Biochemist: The target is the bacterial UPF0225 protein SAMN06296036_1227, or possibly one domain of it, and the binder is a 66-residue minibinder.

Target sequence: MTETTCPCGSELNYSQCCGPFIEGQSKAPTPEALMRSRYTAFTLAKNDYLQLTWHPDTRPDELDDEPSDWIGLEIVSSETKEDSGQVEFIARLIHDGKLETLHEISEFELMGDQWVYVEGEFVNDGNHIKKIAKNEPCPCLSGKKFKRCHGAS

Starting binder: RRVRRVRVSNEAAWRFLERIGERRSRYRFHSVPDSGRYAQLIIPEDEAGREMIRELERFLEELARQ

Computed backbone of the complex, before any changes:
Amino acid sequence: MTETTCPCGSELNYSQCCGPFIEGQSKAPTPEALMRSRYTAFTLAKNDYLQLTWHPDTRPDELDDEPSDWIGLEIVSSETKEDSGQVEFIARLIHDGKLETLHEISEFELMGDQWVYVEGEFVNDGNHIKKIAKNEPCPCLSGKKFKRCHGAS
Amino acid sequence: RRVRRVRVSNEAAWRFLERIGERRSRYRFHSVPDSGRYAQLIIPEDEAGREMIRELERFLEELARQ
Repeated sequence: MTETTCPCGSELNYSQCCGPFIEGQSKAPTPEALMRSRYTAFTLAKNDYLQLTWHPDTRPDELDDEPSDWIGLEIVSSETKEDSGQVEFIARLIHDGKLETLHEISEFELMGDQWVYVEGEFVNDGNHIKKIAKNEPCPCLSGKKFKRCHGAS
Repeated sequence: RRVRRVRVSNEAAWRFLERIGERRSRYRFHSVPDSGRYAQLIIPEDEAGREMIRELERFLEELARQ
């Protein structure tokens, strides 16, 4: 078994964090666990899992098949009620030489025994996009310049 | 109730929502989006929603000129 740190930022190995949910061994037990697993699924292009965990009323007709570089997730808070929940998080993405910071509160529902993502709301003044200079340190914190890390293409 | 789904970039989504402020209560969107770059704005197809869609279209044209 390969020990790979889970992309969701929990500091657990994938196989001990999001892997069991994404690979179908068990179901995410809370909205936070679902959010972490969906973030990881986006990073790994696990589109079947994303479709399975998306509320049918808000599920898009198709998912983008172009990869994107998610470089961080921070769970700010989470709340779970009987059959609903919400998660506030900050996620960072590198795309087209730009750093996007997304700050969102997402709503989740329990459908049967499966938590699903319903919709999200962007937090005012929490969202940013800026160009990354090729000689600045890469925002992923690899220690490399951007042009030699996520900007190498 | 019938809805209109408009797929836009994350940037376009959060900038538009900030522009319209309190008026956004008539639609929903989902984010952290299909592969990380897009959001879907889901807008009811009533008179208010159709006006909102026209406003969104003008905003997208404005954004494209920048």

Where do they meet?

Structural biologist: On the target's strands and loops. Binder W14, A13, S31 and A39 gather around target F122, binder H30 and I42 lie against target T58, and several binder arginines pair with acidic target residues. All structures and binding effects here are computed, and only experiments could confirm them.

Biochemist: Each mutant carries swaps in the best binder so far, the parent sequence. What happens with R5->Q, R24->L, H30->I and S31->R?

Structural biologist: Predicted affinity is much lower. In the parent sequence, R5 hydrogen-bonds to the backbone of target D57 and R59, R24 forms a salt bridge with target E121, and H30 and S31 rest on the target from strand 2. The mutant cannot be placed reliably, so no single swap can be blamed.

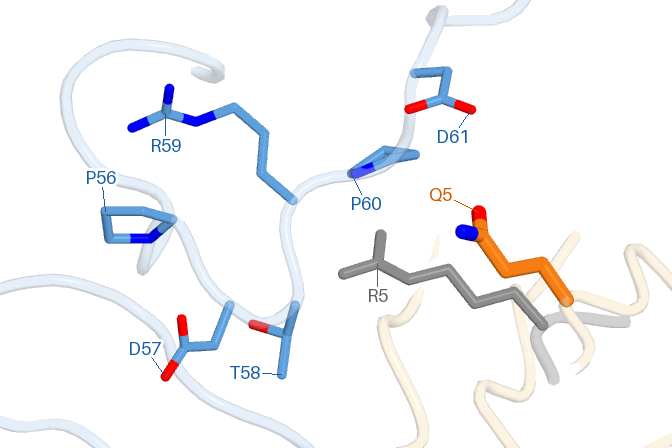
R5->Q overlaid on the parent pose near target D57 and R59, with the old side chain gray, the new one orange and target residues blue. Throughout, dashed lines are the polar contacts of just the one model drawn; the text goes by what most predictions agree on, which may be fewer bonds.

Biochemist: And R24->H, R28->K, S35->R and A39->W?

Structural biologist: That mutant is predicted to bind far more weakly, and its pose is uncertain. Binder R24 and R28 normally pair with target E121 and E119, and loop residue S35 hydrogen-bonds to target D64. Tryptophan might also crowd target F122, where the small A39 fits.

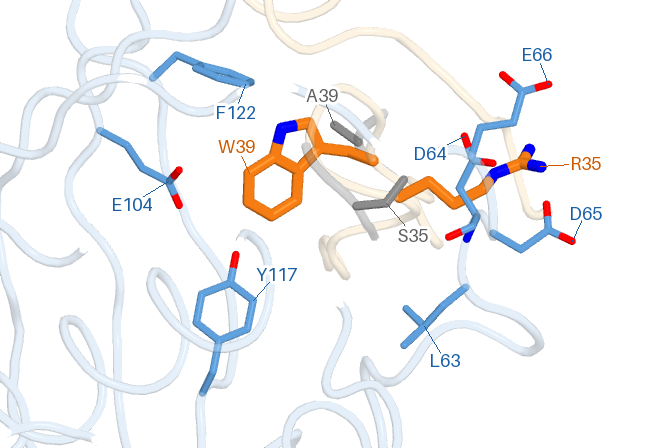
S35->R and A39->W overlaid on the parent pose, with target D64 and F122.

Biochemist: What about R5->Q, W14->H, Y38->N and A39->L?

Structural biologist: Predicted affinity falls sharply, with no dependable pose. In the parent sequence, W14 spreads from helix 1 over target F122, N127 and H128, and Y38 leans on target D64. Smaller replacements may cover less surface, although the other swaps could matter as much.

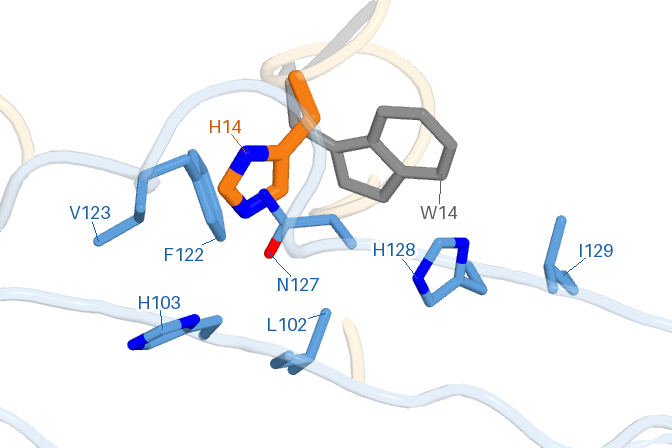
W14->H overlaid on the parent pose beside target F122, N127 and H128.

Biochemist: Suppose helix 1 takes W14->R and E18->R.

Structural biologist: Much weaker binding is predicted. Binder E18 hydrogen-bonds to the backbone of target D125 but sits near its negative charge, so reversing the charge looks attractive. The mutant has no trustworthy pose, however, and contacts cannot explain the result.

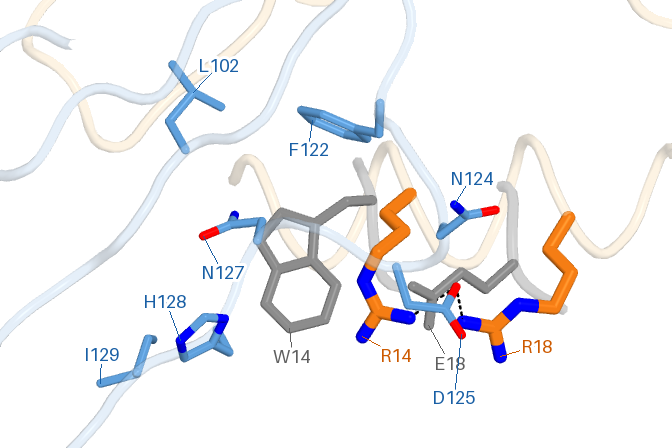
W14->R and E18->R with target F122, D125 and H128.

Biochemist: How do N10->V, R15->L, H30->N and I42->V fare?

Structural biologist: Predicted affinity is far lower, and the placement is unresolved. In the parent sequence, N10 meets target L102, R15 grazes target I129, and H30 and I42 both touch target T58. Shortening that pair might loosen the fit of the binder's strands.

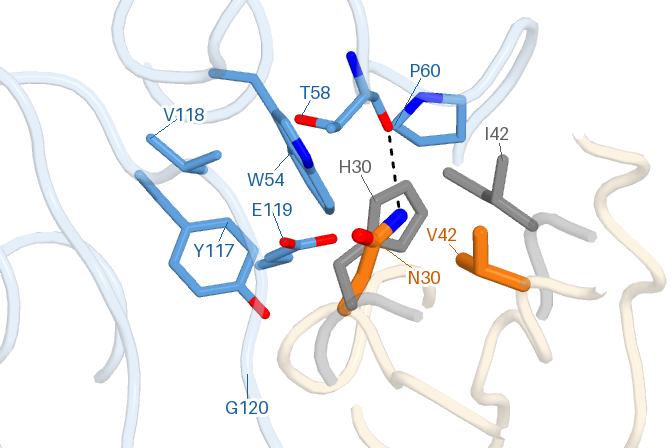
H30->N and I42->V with target T58 and E119.

Biochemist: What about W14->R with S35->L?

Structural biologist: This mutant is predicted to bind more tightly, and it becomes the parent sequence. Where serine bonded to target D64, leucine nestles against target Y39, F42, W70 and L102, while its backbone hydrogen-bonds to target S68 and W70. Binder R14 still lies on target F122 and H128 and adds a hydrogen bond to target N124. Burying leucine in an aromatic pocket is a plausible source of the gain, but the swaps arrive together.

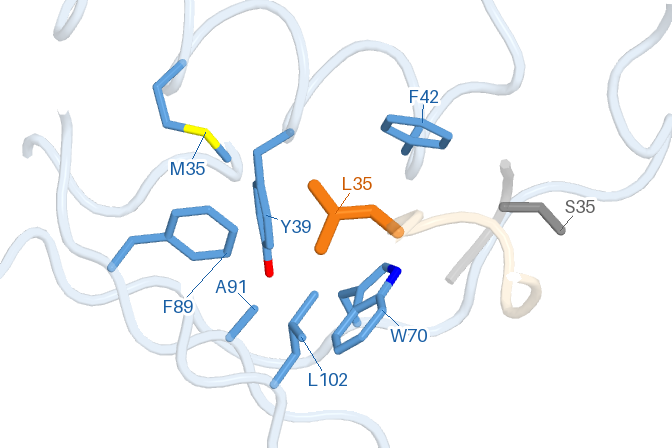
S35->L with target Y39, F42, W70 and L102, the old binder overlaid on the new pose.

Biochemist: From there, what do P33->L and L35->I do?

Structural biologist: They lower predicted affinity greatly. Binder P33, in strand 2, fits against target L102, E104, G120 and F122, and leucine there gives up L102 and E104. Binder I35 reaches the pocket but loses target W70 and the backbone hydrogen bonds. Shape therefore seems to matter as well as hydrophobicity.

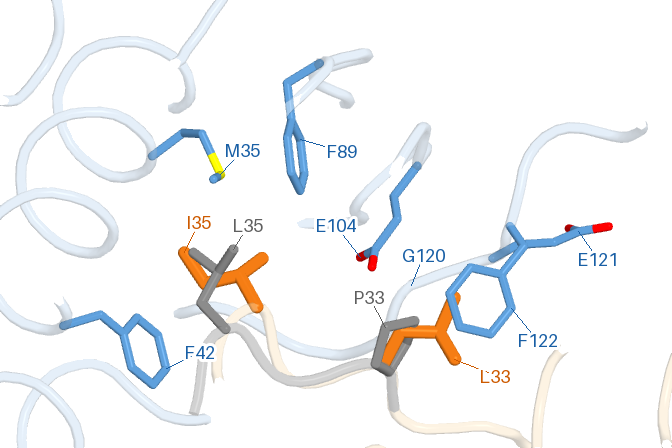
L35->I and P33->L with target F42, F89, G120 and F122.

Biochemist: And R14->H, E18->S, P33->S and G36->R?

Structural biologist: Binding is predicted to be much weaker, with no settled pose. The swaps replace binder R14 and P33, both partners of target F122, and put a long side chain at G36, which skims target F42, D64 and S68. The loop may need glycine's flexibility, though that swap is not isolated.

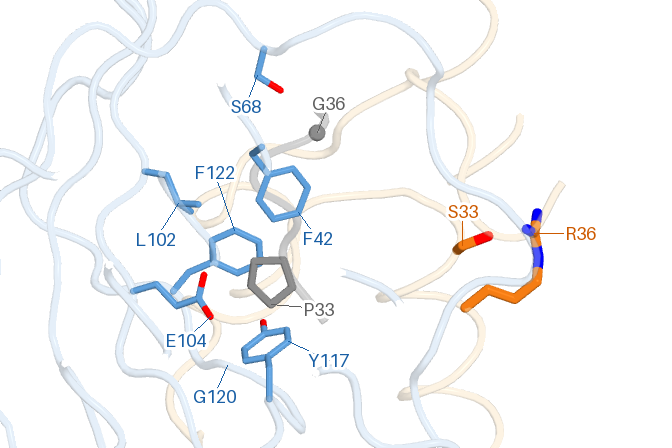
P33->S and G36->R overlaid on the parent pose, with target F42, S68 and F122.

Biochemist: What comes of H30->Y with L35->G?

Structural biologist: Far lower predicted affinity, and no reliable placement. Glycine has no side chain to offer the pocket that binder L35 occupies, and tyrosine may disturb the hydrogen bond from binder H30 to target E119.

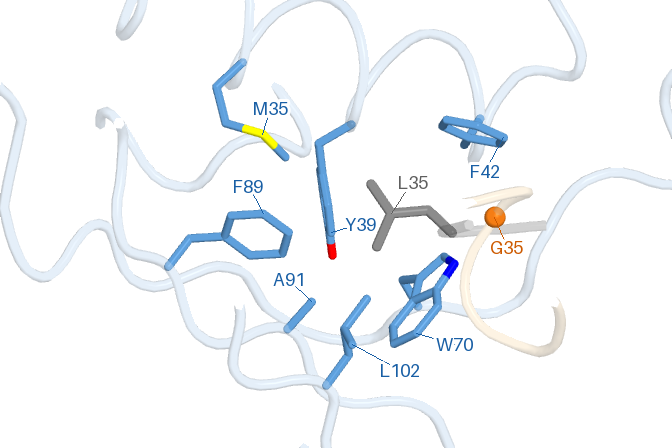
L35->G overlaid on the parent pose among target Y39, F42 and W70.

Biochemist: How about Y38->K alone?

Structural biologist: It is predicted to bind much more weakly. Binder Y38, in strand 3, only brushes target D64, and lysine finds no lasting partner. Yet the binder shifts, forming some new contacts while losing hydrogen bonds to target N124 and E119, so the effect appears indirect.

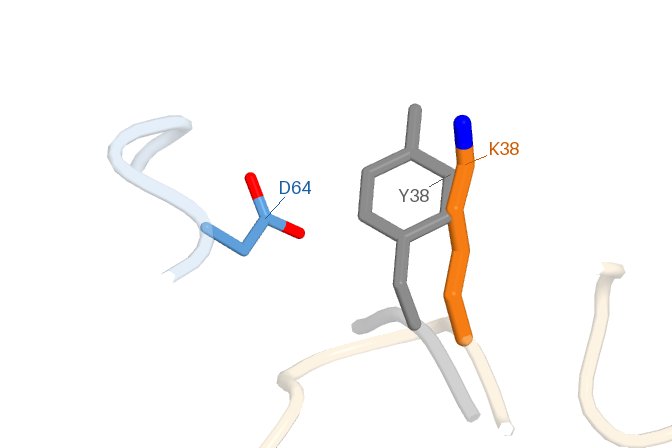
Y38->K beside target D64.

Biochemist: And E18->R by itself?

Structural biologist: Predicted affinity drops steeply. Glutamate hardly reaches target N124, whereas arginine rests on target D125 and hydrogen-bonds to its backbone. Meanwhile binder R14 loses its bond to target N124, and binder Q40 leaves target P60. The new contact may cost more than it returns.

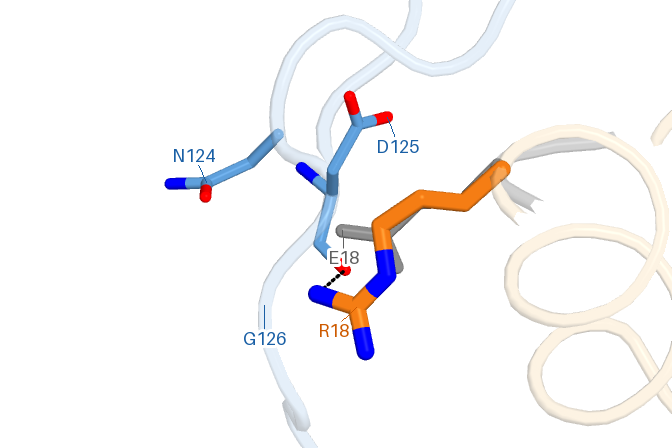
E18->R with target N124, D125 and G126.

Biochemist: What does L35->A do?

Structural biologist: It makes predicted affinity much lower. Alanine merely grazes target F42 and D64, without leucine's pocket contacts or backbone hydrogen bonds. This single swap shows that the parent sequence depends on L35, probably because a methyl group is too short to seat the loop.

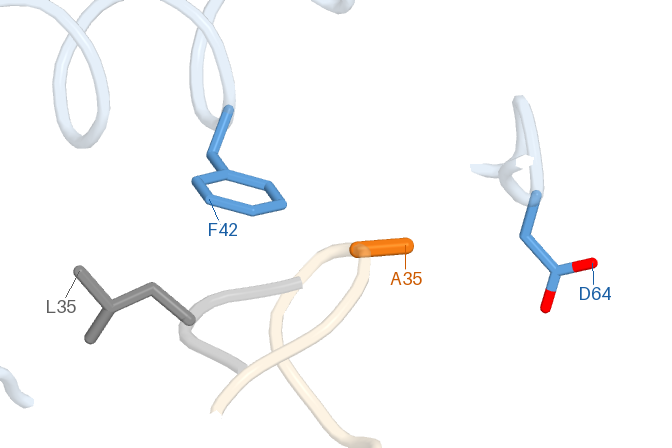
L35->A near target F42 and D64, the old binder overlaid on the new pose.

Biochemist: And if L35->A comes with R14->F, D34->V and E57->Y?

Structural biologist: The mutant is predicted to bind far more weakly, in a shifted pose. Binder F14 covers a broad patch around target F122, but A35 stays out of the pocket and V34 trades target F42 for L63. Binder position 57, in helix 3, has no steady partner either way. Extra packing elsewhere apparently cannot compensate.

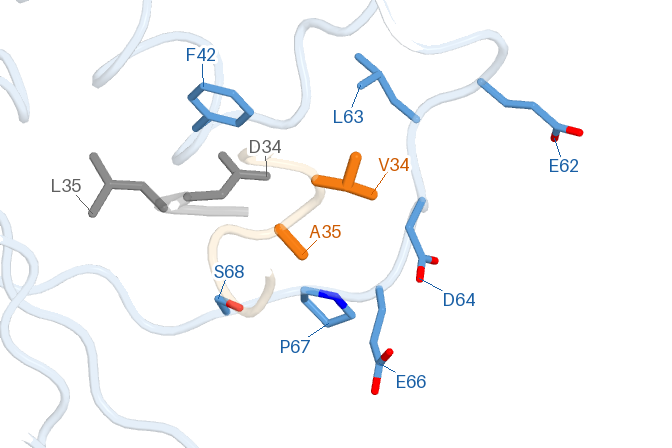
L35->A and D34->V with target F42, L63 and S68, the old binder overlaid on the new pose.

Biochemist: What about R7->N, N10->F, R14->L and G36->V?

Structural biologist: Predicted affinity is much lower, and no convincing pose emerges. In the parent sequence, R7 forms a salt bridge from strand 1 to target D64, while N10 and R14 touch target F122. Losing the arginines' polar contacts could hurt, as could a branched residue in the loop.

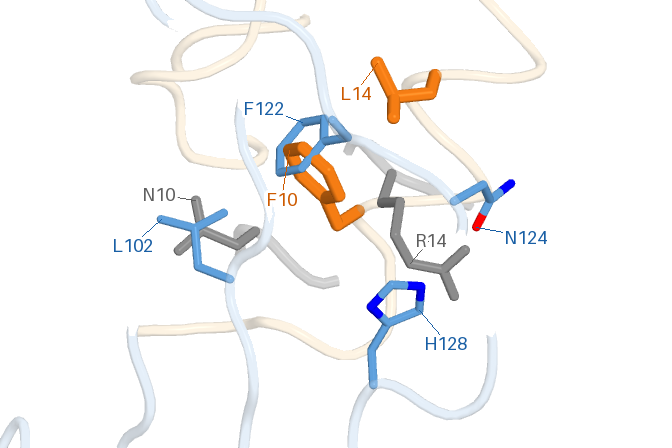
R14->L and N10->F overlaid on the parent pose, with target F122, N124 and H128.

Biochemist: And R7->F on its own?

Structural biologist: Much weaker binding is predicted here too. Phenylalanine cannot form the salt bridge with target D64, which is a reasonable explanation, though the mutant's pose is too uncertain to confirm it.

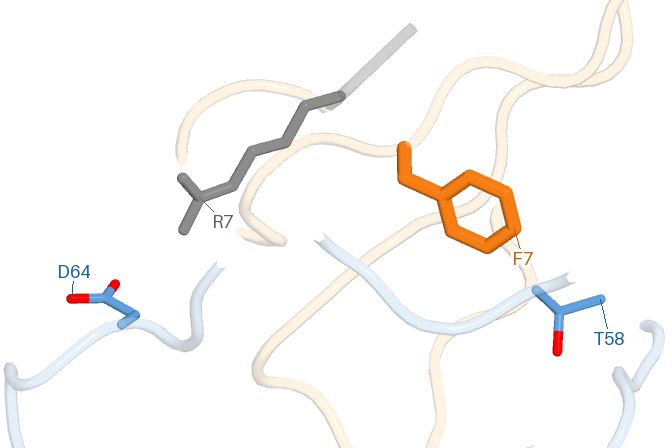
R7->F with target T58 and D64.

Biochemist: What does P44->Y do?

Structural biologist: Predicted affinity is higher, so Y44 joins the parent sequence. Neither proline nor tyrosine at this strand 3 position keeps in touch with the target, so contacts do not explain the gain. An effect on the binder's own fold is possible.

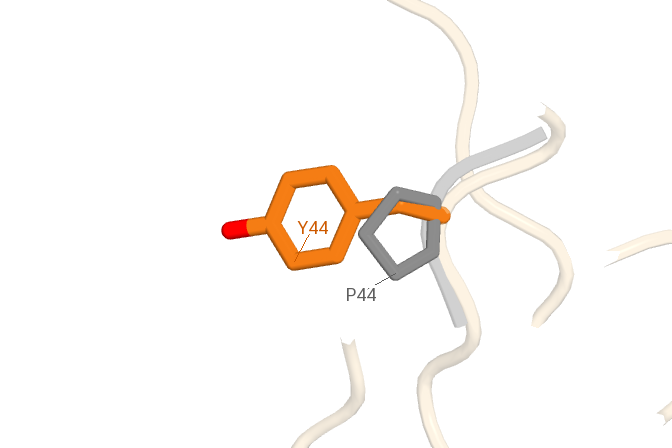
P44->Y, with no target residue close enough to be drawn.

Biochemist: On that background, how do N10->L and Y38->K fare?

Structural biologist: The pair is predicted to bind much more weakly. Binder L10 touches target F122 as asparagine did, and position 38 stays off the target. The losses lie elsewhere: binder R14 gives up hydrogen bonds to target N124 and H128, and binder S31 loses one to the backbone of target G120.

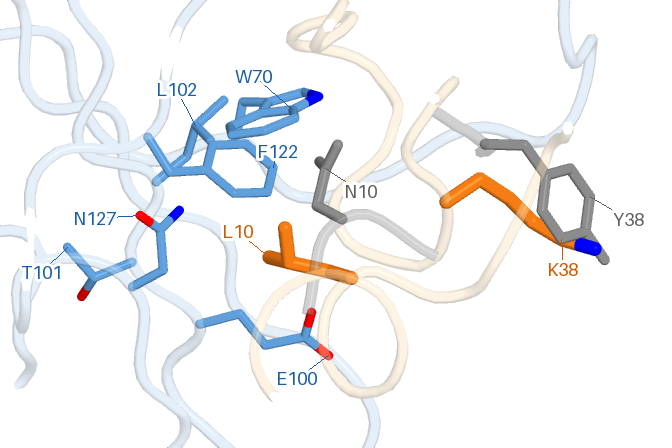
N10->L and Y38->K with target W70, L102 and F122.

Biochemist: What about R14->Y, L17->W, P33->Y and L35->M?

Structural biologist: Predicted affinity is far lower. The new aromatics all touch target F122, and the binder's methionine reaches into the pocket as far as target F89 and A91. However, the hydrogen bonds made by binder R14 and the L35 backbone disappear, suggesting that added bulk is a poor substitute for them.

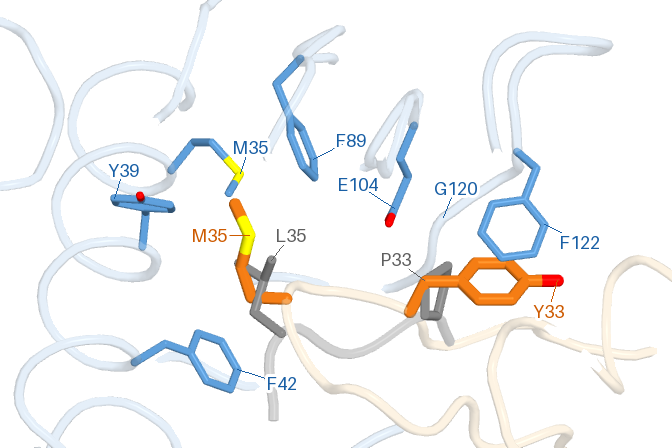
L35->M and P33->Y with target Y39, F42, F89 and F122.

Biochemist: And N10->L and Y38->K together with A48->P and M52->F?

Structural biologist: This mutant is predicted to bind more tightly, and all four swaps are kept. Binder L10 now reaches target L102 as well as F122, while K38 just brushes target D64. Binder E11 gains a hydrogen bond to target H128, and R14 exchanges its bond to target N124 for one to the target's T101 backbone. Since N10->L and Y38->K fare badly as a pair, the helix 3 swaps make the difference, singly or jointly. Neither has a steady target contact, so they may act through the binder's fold.

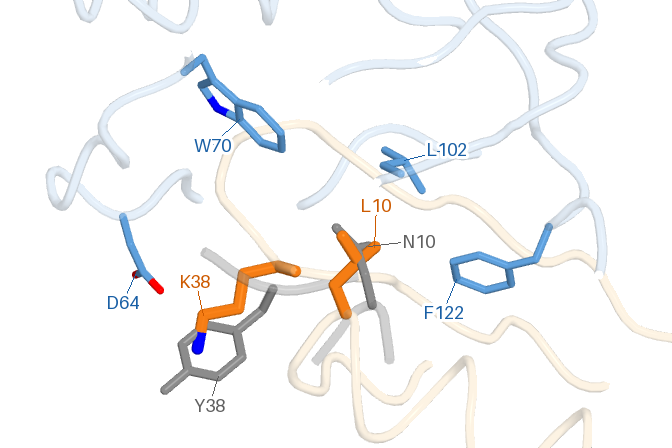
N10->L and Y38->K with target D64, L102 and F122.

Biochemist: Which design is best overall?

Structural biologist: That one, with predicted affinity far higher than at the start and a confidently modelled interface. It carries N10->L, W14->R, S35->L, Y38->K, P44->Y, A48->P and M52->F.

Final binder: RRVRRVRVSLEAARRFLERIGERRSRYRFHSVPDLGRKAQLIIYEDEPGREFIRELERFLEELARQ

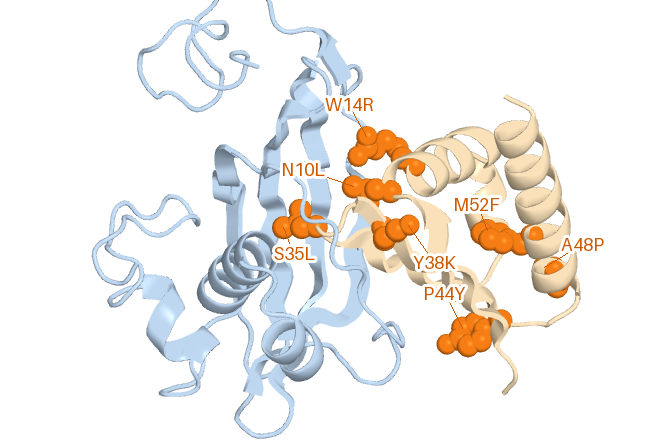
The final complex, with the target pale blue, the binder pale orange and side chains that differ from the start as orange spheres.

Biochemist: So what does this target want from a binder?

Structural biologist: The predictions favor leucine at binder position 35, set against target Y39, F42 and W70 with its backbone bonded to W70. Beside it, strand 2 lies closely along the target: H30 bonds to target E119, S31 pairs with the backbone of target G120, and compact V32 and P33 supply nonpolar packing. Helix 1 covers target F122 with aliphatic L10, A13 and L17, plus R14, which can both pack and hydrogen-bond. Arginine is also favored at binder position 7, although its partner changes from target D64 to P60.

They argue against shrinking L35, putting phenylalanine at 7 or placing arginine at 18. Replacing H30, P33 or G36 also looks risky, though that evidence comes only from combined swaps. Lysine at 38 is disfavored except in the combination that includes P48 and F52. Those residues and Y44 lack steady target contacts, so the predictions favor judging each swap in the context of the whole binder.